The target is a DUF4258 domain-containing protein from an unclassified Methylobacterium, and the sequence used here may be just one domain of it. The site in question is a surface made mostly of strands and loops, with a little helix.

Target sequence: MRITDGTHALDNLADRALERVWIERTVTEPEVAEPDPKHPERIRAYRSVPERDGRILRVVSVPTEGGVHIITAFLDRSRRRPREVAV

The binder is an antibody Fv, and its starting version has no dependable placement on the target.

Starting design: VH: EVQLVESGGGLVKPGGSLRLSCAASGFTFGIHIMHWVRQAPGKGLEWVSSISNYLNLRYYADSVKGRFTISRDNSGNSLFLQMNSLRVEDTAVYYCARHSVSPGDSEDSNDFINWGQGTLVTVSS VL: QSVLTQTPSASGTPGQRVTISCSGSRSIMEESSVYWFQQFPGAAPQLLIYRDDKRPSGVPARFSGSKSDTSASLAISGLRSEDEAHYYCAAWDGSTYGLVFGGGTKVTVL

Co-folded model of the target and the binder:
Amino acid sequence: MRITDGTHALDNLADRALERVWIERTVTEPEVAEPDPKHPERIRAYRSVPERDGRILRVVSVPTEGGVHIITAFLDRSRRRPREVAV
Amino acid sequence: EVQLVESGGGLVKPGGSLRLSCAASGFTFGIHIMHWVRQAPGKGLEWVSSISNYLNLRYYADSVKGRFTISRDNSGNSLFLQMNSLRVEDTAVYYCARHSVSPGDSEDSNDFINWGQGTLVTVSS
Amino acid sequence: QSVLTQTPSASGTPGQRVTISCSGSRSIMEESSVYWFQQFPGAAPQLLIYRDDKRPSGVPARFSGSKSDTSASLAISGLRSEDEAHYYCAAWDGSTYGLVFGGGTKVTVL
Repeated sequence: MRITDGTHALDNLADRALERVWIERTVTEPEVAEPDPKHPERIRAYRSVPERDGRILRVVSVPTEGGVHIITAFLDRSRRRPREVAV
Repeated sequence: EVQLVESGGGLVKPGGSLRLSCAASGFTFGIHIMHWVRQAPGKGLEWVSSISNYLNLRYYADSVKGRFTISRDNSGNSLFLQMNSLRVEDTAVYYCARHSVSPGDSEDSNDFINWGQGTLVTVSS
Repeated sequence: QSVLTQTPSASGTPGQRVTISCSGSRSIMEESSVYWFQQFPGAAPQLLIYRDDKRPSGVPARFSGSKSDTSASLAISGLRSEDEAHYYCAAWDGSTYGLVFGGGTKVTVL
């Protein structure tokens, strides 16, 4: 999966207490993934971050041919358990 | 031009099976969300199933879970609905629909749904 | 039953403005885009409005969409006999991860 940053969402990650590997892991192996109901062309991908005591990272992306463009990423403040992904 | 053509409908007895197909052309098939939506005679539209443009995640209405399976063949530009354990209540015209996805495009052109013409499924003794 | 509720019918005379409502929960209306579809008898539905208020190319400007906290509306200004059809609202329901439709509104041109 090719990962690009069309909106510079991956800039200054350290200032935001985020790691690129967490974002990449979340979009390649999400625990939950769903279309964004407001912008259905976007995907909300969720994965727990063991490095942050299991806090949930949300990554919003737009699917591309062969990959995704990252729009935003942040730690979800109150989410404890993502909804299970059906395969 | 976007085209969606459904096939595989017909008459079947309760408990039987049918496999619906939707042939797609005029767009890059594998990046779009695809839907099955049905309409019973004289009734409104009812969502049946969707397959995500992301990791081919699949979603089903409660009324069809465990009986219907959505799938796609991206190399063959085809969407499928395997319908098992059919009931009289499944009688409907079944539509294939595309939910457009285009990264970076303007809002005015990116987010719309195209429909096929439908295929009739009749479940009757 | 549908999580989106539409009045079953609306009517007007040519030239009038007709408004169709679609009621839903606050969470759907705040968190989801609303779509409107037009369906003529014997035909497949066609997209009329997306993202609450956007018109696809080819849809006349006399069709307009709007949304509030608990409802969405489709307005048809300058009503014409060719607008006689069924109209359905739809939205992604983030709680069920599925598309939901309203029950439909039949518009009659008198």

Every structure and binding outcome here comes from assessing computed models of the complex, and none is measured. Binder residues carry the prefix VH or VL and are numbered sequentially along each chain, not by an antibody scheme. Each candidate is built on, and compared with, the best design so far, called the baseline.

True or false: VH N53D + VL Y97N strengthens predicted binding to the target.

Prediction: True, modelled binding improves, and both mutations enter the baseline. In CDR-L3, VL N97 hydrogen bonds to target E34, a natural pairing of an amide donor with a carboxylate. VH D53, in CDR-H2, makes no consistent contact. The asparagine has the more visible role, but the two effects cannot be separated.

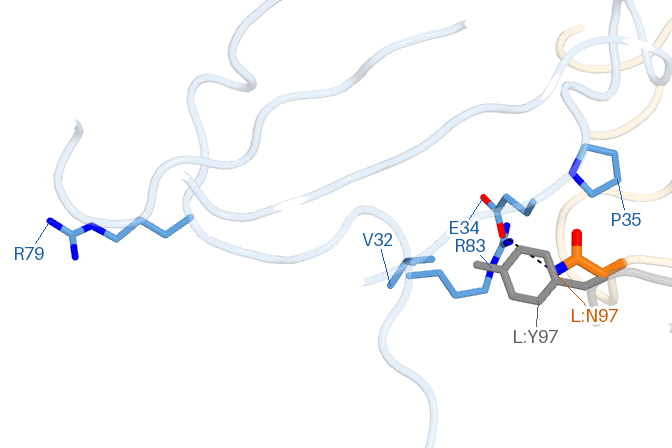
VL Y97N is shown near target E34, P35 and R83, with the old side chain gray, the new one orange and target residues blue. The close-ups each come from a single predicted structure, whose polar contacts are dashed; the text goes by what most predictions agree on, which may be fewer bonds.

Does the VH L57N + VL Y35F variant represent an improvement in predicted binding?

Prediction: No, a large regression, and the baseline stays. VH L57 in CDR-H2 rests against target A33 and I43, while VL Y35 in CDR-L1 grazes target P40. The candidate cannot be placed reliably, so its contacts are unknown. A polar asparagine plausibly suits that nonpolar patch less than leucine does, though losing the tyrosine hydroxyl may also matter.

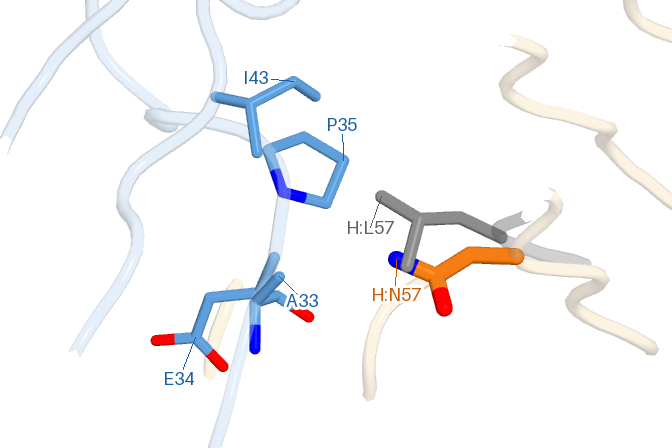
VH L57N is laid onto the baseline pose beside target A33, E34, P35 and I43.

Which better describes VH D111L + VL Y35P: a stronger predicted binder than the baseline, or a weaker one?

Prediction: A much weaker one, with no trustworthy pose, so it is dropped. In the baseline, VH D111 of CDR-H3 lies against target E41, putting two negative charges close together. Leucine would remove that repulsion but offer the glutamate no polar partner. Proline at VL 35 removes the ring near target P40 and may distort the backbone.

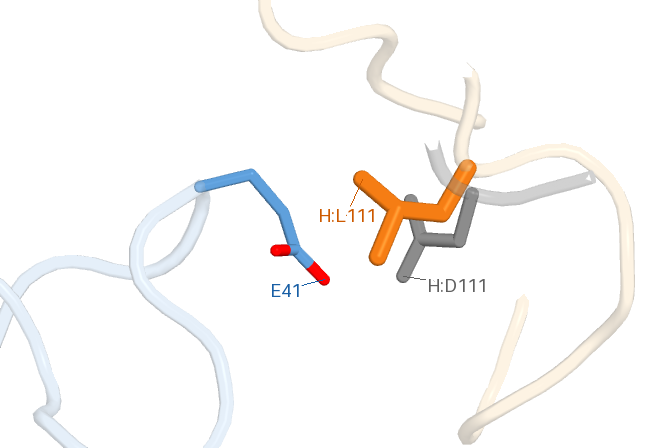
VH D111L is shown with target E41.

True or false: VH S100R + VL S33Y is expected to strengthen binding.

Prediction: False; computed binding gets far weaker, and neither mutation is kept. VH S100 in CDR-H3 only brushes target E41. VL S33 in CDR-L1 is more closely engaged, with a backbone-to-backbone hydrogen bond to target P37, another bond to the backbone of target K38, and packing against that lysine. The candidate finds no settled position, perhaps because tyrosine is too bulky for so close an approach.

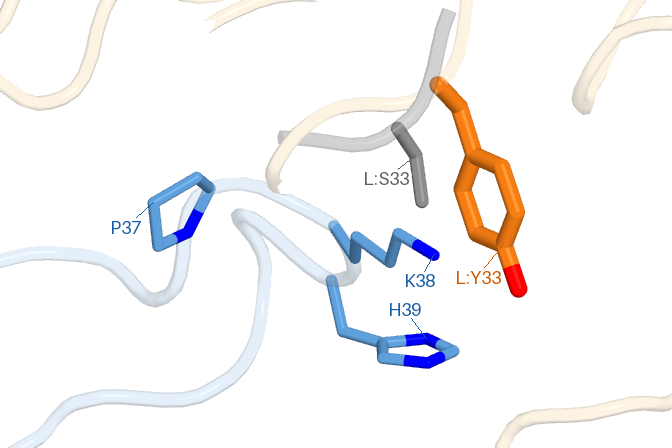
VL S33Y is shown with target P37, K38 and H39.

Does VH L55G + VH D105S improve modelled binding?

Prediction: No, a severe regression that leaves the baseline in place. VH L55 in CDR-H2 covers target P30 and A33, and VH D105 in CDR-H3 leans on target T7. No reliable complex emerges after the change. Glycine removes the leucine's whole nonpolar side chain and can loosen a loop, which is a likely cost, although the serine may contribute.

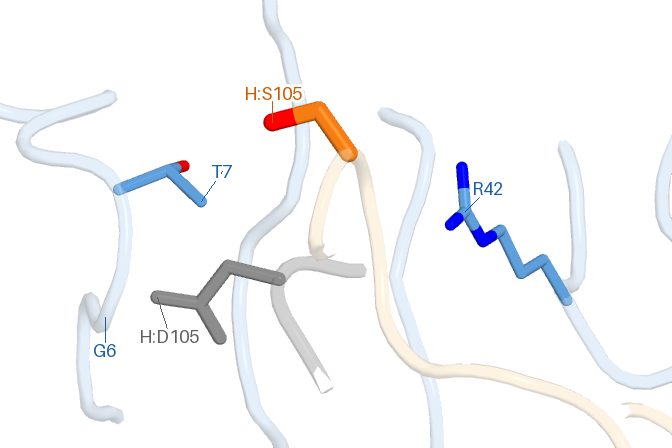
VH D105S is laid onto the baseline pose near target G6, T7 and R42.

Is VH G104R + VL S33Q predicted to be a stronger binder than the baseline, or a weaker one?

Prediction: A weaker one, and it is set aside. In CDR-H3, VH G104 lightly touches target R42 and I71, whereas the arginine packs against target G6 and bonds to its backbone. VH P103 also gains contact with target H69, and VH D105 forms a salt bridge with target R42. However, VL Q33 keeps only the packing on target K38 and loses both of the serine's hydrogen bonds. That loss may outweigh the gains.

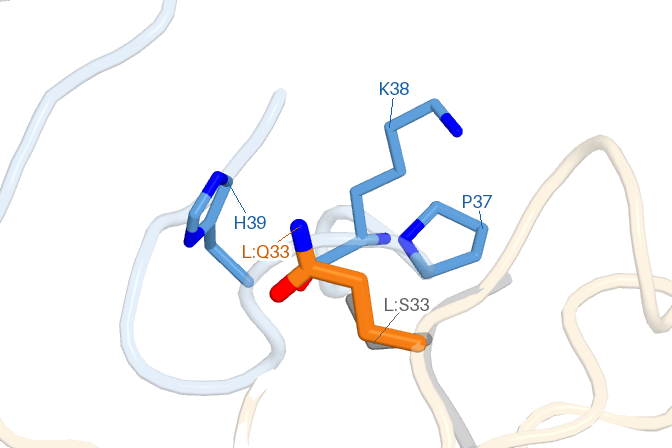
VL S33Q appears beside target P37, K38 and H39.

True or false: VH L57N + VH P103I strengthens binding in the model.

Prediction: False; predicted binding gets much weaker, the placement becomes uncertain, and the baseline holds. VH P103 in CDR-H3 has no stable contact to lose, though its ring may shape the loop. Both candidates containing VH L57N fare badly, which suggests, without isolating it, that leucine's fit against target A33 and I43 matters.

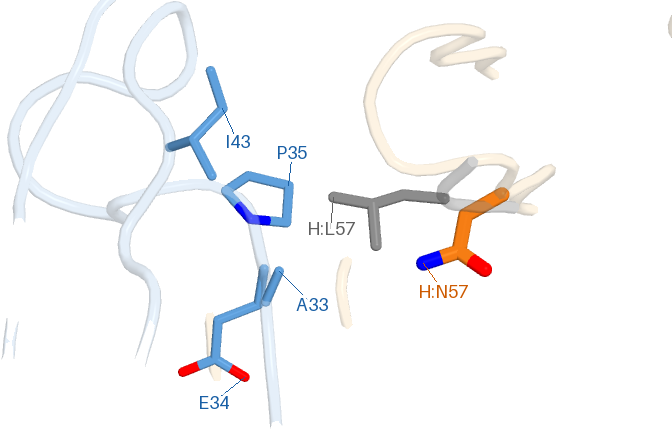
VH L57N is shown with target A33, E34, P35 and I43.

Does the VL S32R + VL S95D variant represent a gain in computed binding?

Prediction: No, a regression, so it is not carried forward. VL S32 in CDR-L1 sits against target P37, but the arginine merely skims target K38, another positive residue. In CDR-L3, VL S95 grazes target R83, and the aspartate makes no lasting contact despite its complementary charge.

The binder also shifts. VH I33 meets target P40, and VH L55 leaves target P30 for E34 and P35. VH Y54 loses its hydrogen bond to target S61, and VH L57 loses contact with target A33. The cost may therefore be spread across the interface.

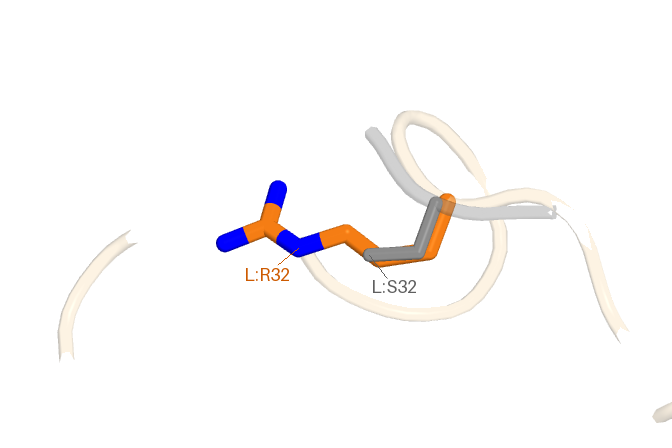
VL S32R is shown with the old binder laid onto the new pose and no target residue close enough to draw.

Which better describes VH L55G + VH D111N in the model: a stronger binder than the baseline, or a weaker one?

Prediction: A far weaker one, lacking a credible pose, and the baseline is unchanged. Asparagine at VH 111 should ease the repulsion with target E41, but glycine at VH 55 again strips away the side chain that meets target P30 and A33. Any benefit of the neutral amide may be hidden by that loss.

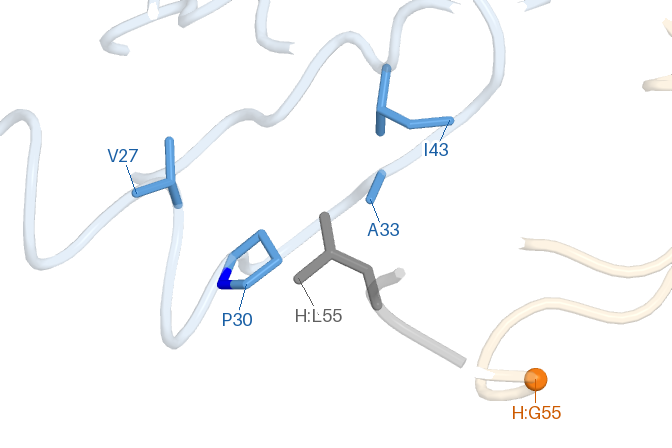
VH L55G is laid onto the baseline pose near target V27, P30, A33 and I43.

True or false: VH L57W + VH H99I strengthens predicted binding.

Prediction: False; modelled binding gets weaker, and the pair is discarded. In the baseline, VH L57 contacts target A33 and I43, and VH H99 in CDR-H3 contacts target P40. Tryptophan may be too large for the leucine's place, and isoleucine lacks histidine's polar groups. With no dependable structure for the candidate, neither idea can be checked.

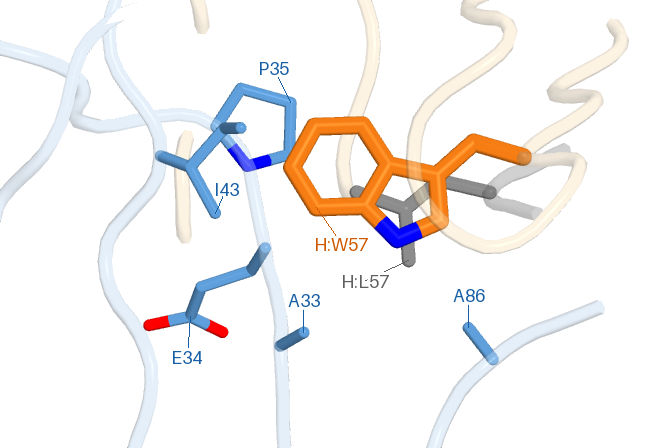
VH L57W is shown with target A33, E34, P35, I43 and A86.

Does VH S100P + VH D111Y represent an improvement in predicted binding?

Prediction: Yes, an improvement, and it becomes the baseline. VH Y111 still packs against target E41, but a hydrogen bond replaces the clash of like charges. VH P100 touches that glutamate as lightly as the serine does and may act by stiffening CDR-H3. VH H99 now packs against and bonds to target E41 too, and VH P103 reaches target H69, while VH V101 loosens from target V62.

The earlier candidates with leucine or asparagine at VH 111 also remove the charge, yet fare poorly. Tyrosine's combination of ring and hydroxyl may be the difference, but so may the accompanying mutations.

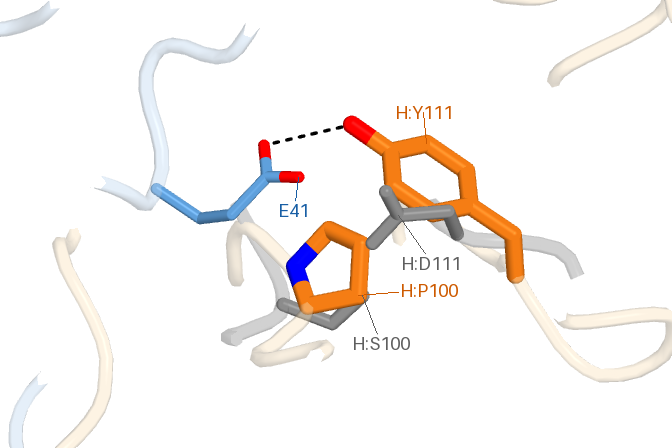
VH D111Y and VH S100P are shown with target E41.

Is VH V101L + VH P103Y expected to be a stronger binder than the baseline, or a weaker one?

Prediction: A stronger one, and both CDR-H3 mutations are kept. Where VH P103 meets only target H69, the tyrosine spreads across target V62, T64 and H69 and hydrogen bonds to the backbone of target P63. A broad ring with a polar tip seems well suited to this strand surface. VH L101, like the valine, only brushes target E41, V62 and P63. Nearby, VH S102 gains packing on target E41 and hydrogen bonds to target R42, although VL R51 loses its salt bridge with target E41.

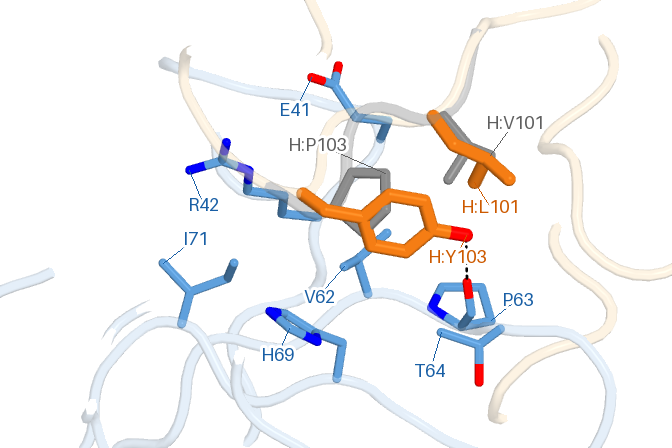
VH P103Y and VH V101L are shown with target E41, R42, V62, P63, T64 and H69.

True or false: VH L55V + VL N97I strengthens computed binding.

Prediction: False; binding is predicted to get far weaker, and the baseline stands. The shorter VH V55 retains target P30 but no longer reaches A33. VL I97 cannot make asparagine's side-chain hydrogen bond and just grazes target E34 and R83. Hydrogen bonds from VH Y54 to target S61 and from VH S102 to target R42 also disappear. A new one between VH D105 and target H39 apparently does not compensate.

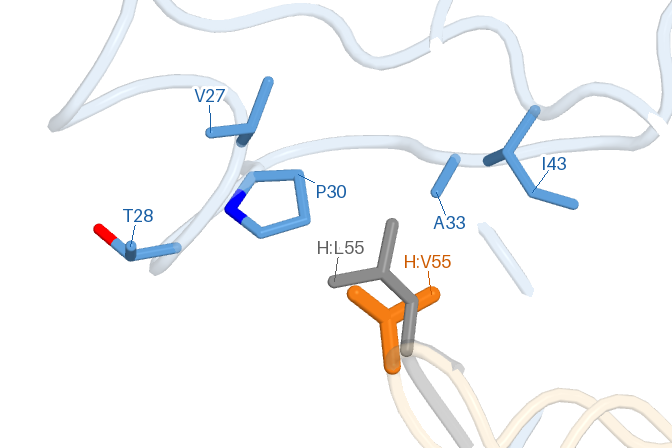
VH L55V is shown with target V27, T28, P30, A33 and I43.

Does VH Y59N + VH S102W improve binding in the model?

Prediction: No, a large regression, and neither mutation is adopted. VH Y59 in CDR-H2 lies against target P35, a contact the smaller asparagine loses. In CDR-H3, VH W102 packs against target R42 but gives up the serine's hydrogen bonds to it and its packing on target E41.

VH Y111 also loses packing on target E41, and VL S33 its backbone bond to target P37, suggesting a wider disturbance. The decline comes even though VL E31 gains a backbone bond to target K38, VL N97 meets target P35, and VL R51 is no longer near the like-charged target R42.

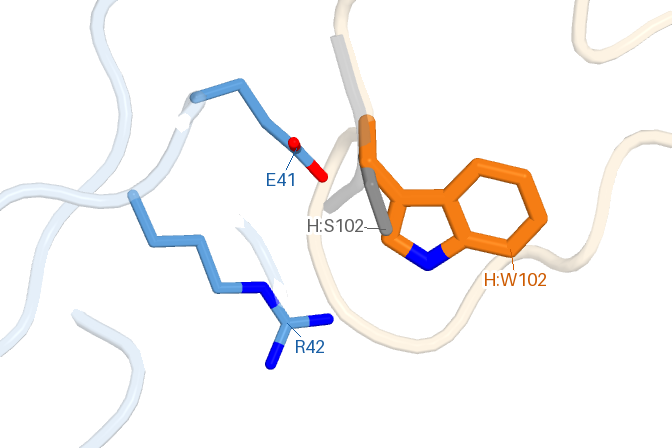
VH S102W is shown with target E41 and R42.

Which better describes VH Y103V + VL W92Y: a stronger predicted binder than the baseline, or a weaker one?

Prediction: A much weaker one, so the baseline remains. VH V103 keeps target V62 and H69 and bonds through its backbone to target R42, but loses target T64 and the hydrogen bond to P63. In CDR-L3, VL Y92 touches the same target prolines as the tryptophan: P35, P37 and P40. VL N97, however, trades its bond to target E34 for packing on P35. The smaller side chains and the lost bonds could each contribute.

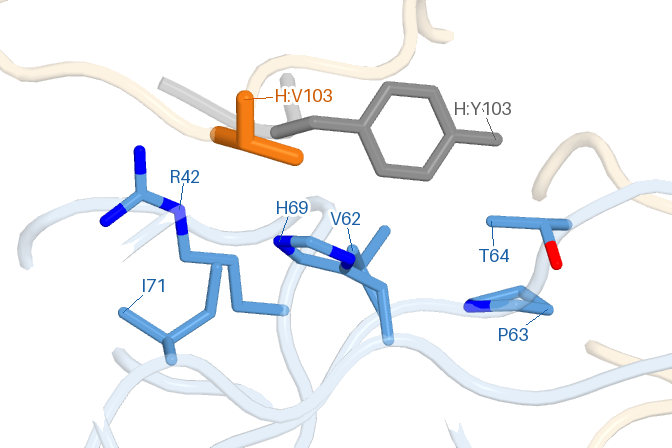
VH Y103V is shown with target R42, V62, P63, T64 and H69.

True or false: VH H99Q + VL L99W is predicted to strengthen binding.

Prediction: True, computed binding improves, and both mutations join the baseline. VH Q99 preserves histidine's packing on target P40 and E41 and its hydrogen bond to E41. In CDR-L3, VL L99 has no regular contact, whereas tryptophan reaches target P40. Aromatic faces pair well with proline rings, which may explain part of the gain. Elsewhere, VH Y54 bonds to the backbone of target V27 and VH D105 forms a salt bridge with target R42, while VH L55 and VH L57 both release target A33.

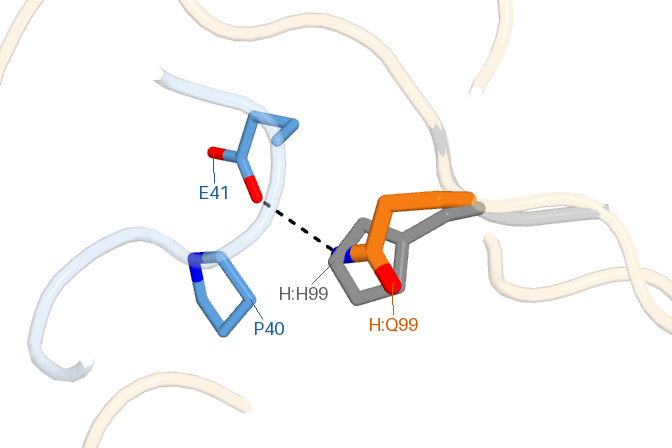
VH H99Q is shown with target P40 and E41.

Does the VH L55S + VL S33D variant represent an improvement in modelled binding?

Prediction: No, a steep regression with no convincing placement, and it is not kept. Serine puts a small polar group where VH L55 meets target P30. Aspartate might seem a match for target K38, but VL S33 bonds to the backbone of target P37 and K38, and a carboxylate probably suits that close fit poorly.

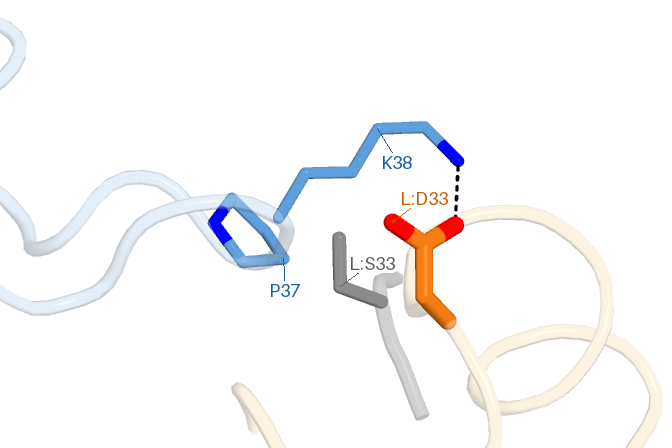
VL S33D is shown with target P37 and K38.

Is VH D53S + VH G104S a stronger predicted binder than the baseline, or a weaker one?

Prediction: Neither; it is expected to bind about equally well, and the baseline is retained. VH 53 has no steady contact as either residue. VH 104 bonds to target R42 through its backbone, which serine does just as glycine does.

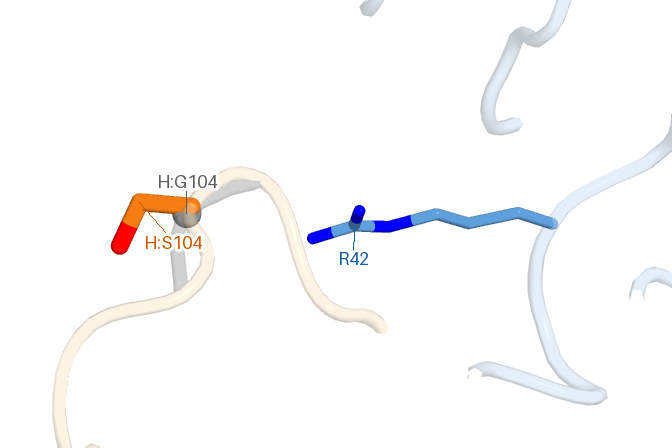
VH G104S is shown with target R42.

Which design comes out best overall?

It carries VH N53D + H99Q + S100P + V101L + P103Y + D111Y and VL Y97N + L99W. Its predicted binding is far better than that of the starting design, and its interface is modelled with confidence.

Final design: VH: EVQLVESGGGLVKPGGSLRLSCAASGFTFGIHIMHWVRQAPGKGLEWVSSISDYLNLRYYADSVKGRFTISRDNSGNSLFLQMNSLRVEDTAVYYCARQPLSYGDSEDSNYFINWGQGTLVTVSS VL: QSVLTQTPSASGTPGQRVTISCSGSRSIMEESSVYWFQQFPGAAPQLLIYRDDKRPSGVPARFSGSKSDTSASLAISGLRSEDEAHYYCAAWDGSTNGWVFGGGTKVTVL

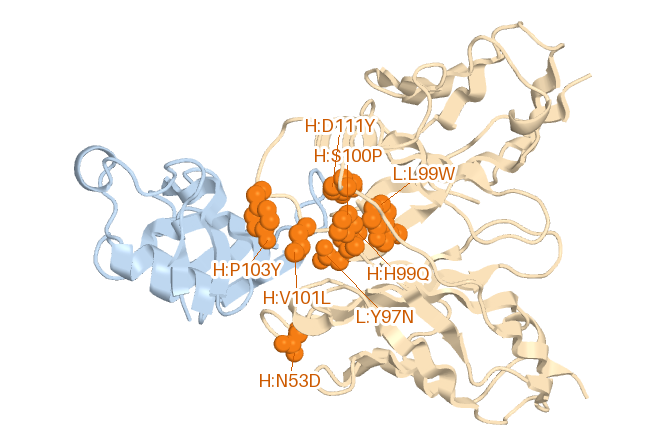
The whole final complex is shown with the target pale blue, the binder pale orange and the side chains that differ from the start as orange spheres.

What does this target want from a binder?

Because the mutations come in pairs, the preferences at single positions are inferences. Around target E41 and R42, the predictions favor hydrogen-bonding partners in CDR-H3: glutamine at VH 99, a small serine at VH 102 and tyrosine at VH 111, with VH D105 supplying a countercharge for the arginine. They also favor asparagine at VL 97 for target E34, and serine at VL 33 against the backbone of target P37 and K38.

For packing, the predictions favor aromatic rings. VH Y59, VL Y35, VL W92 and VL W99 together cover target P35, P37 and P40, while VH Y103 spans target V62, T64 and H69. Beside VH Y54, leucines at VH 55 and VH 57 suit the nonpolar patch around target P30 and I43.

The predictions argue against shrinking those leucines or making them polar, against extra bulk at VL 33 or VH 102, and against a negative charge at VH 111. New contacts that come at the cost of established hydrogen bonds tend to be a poor trade in these models.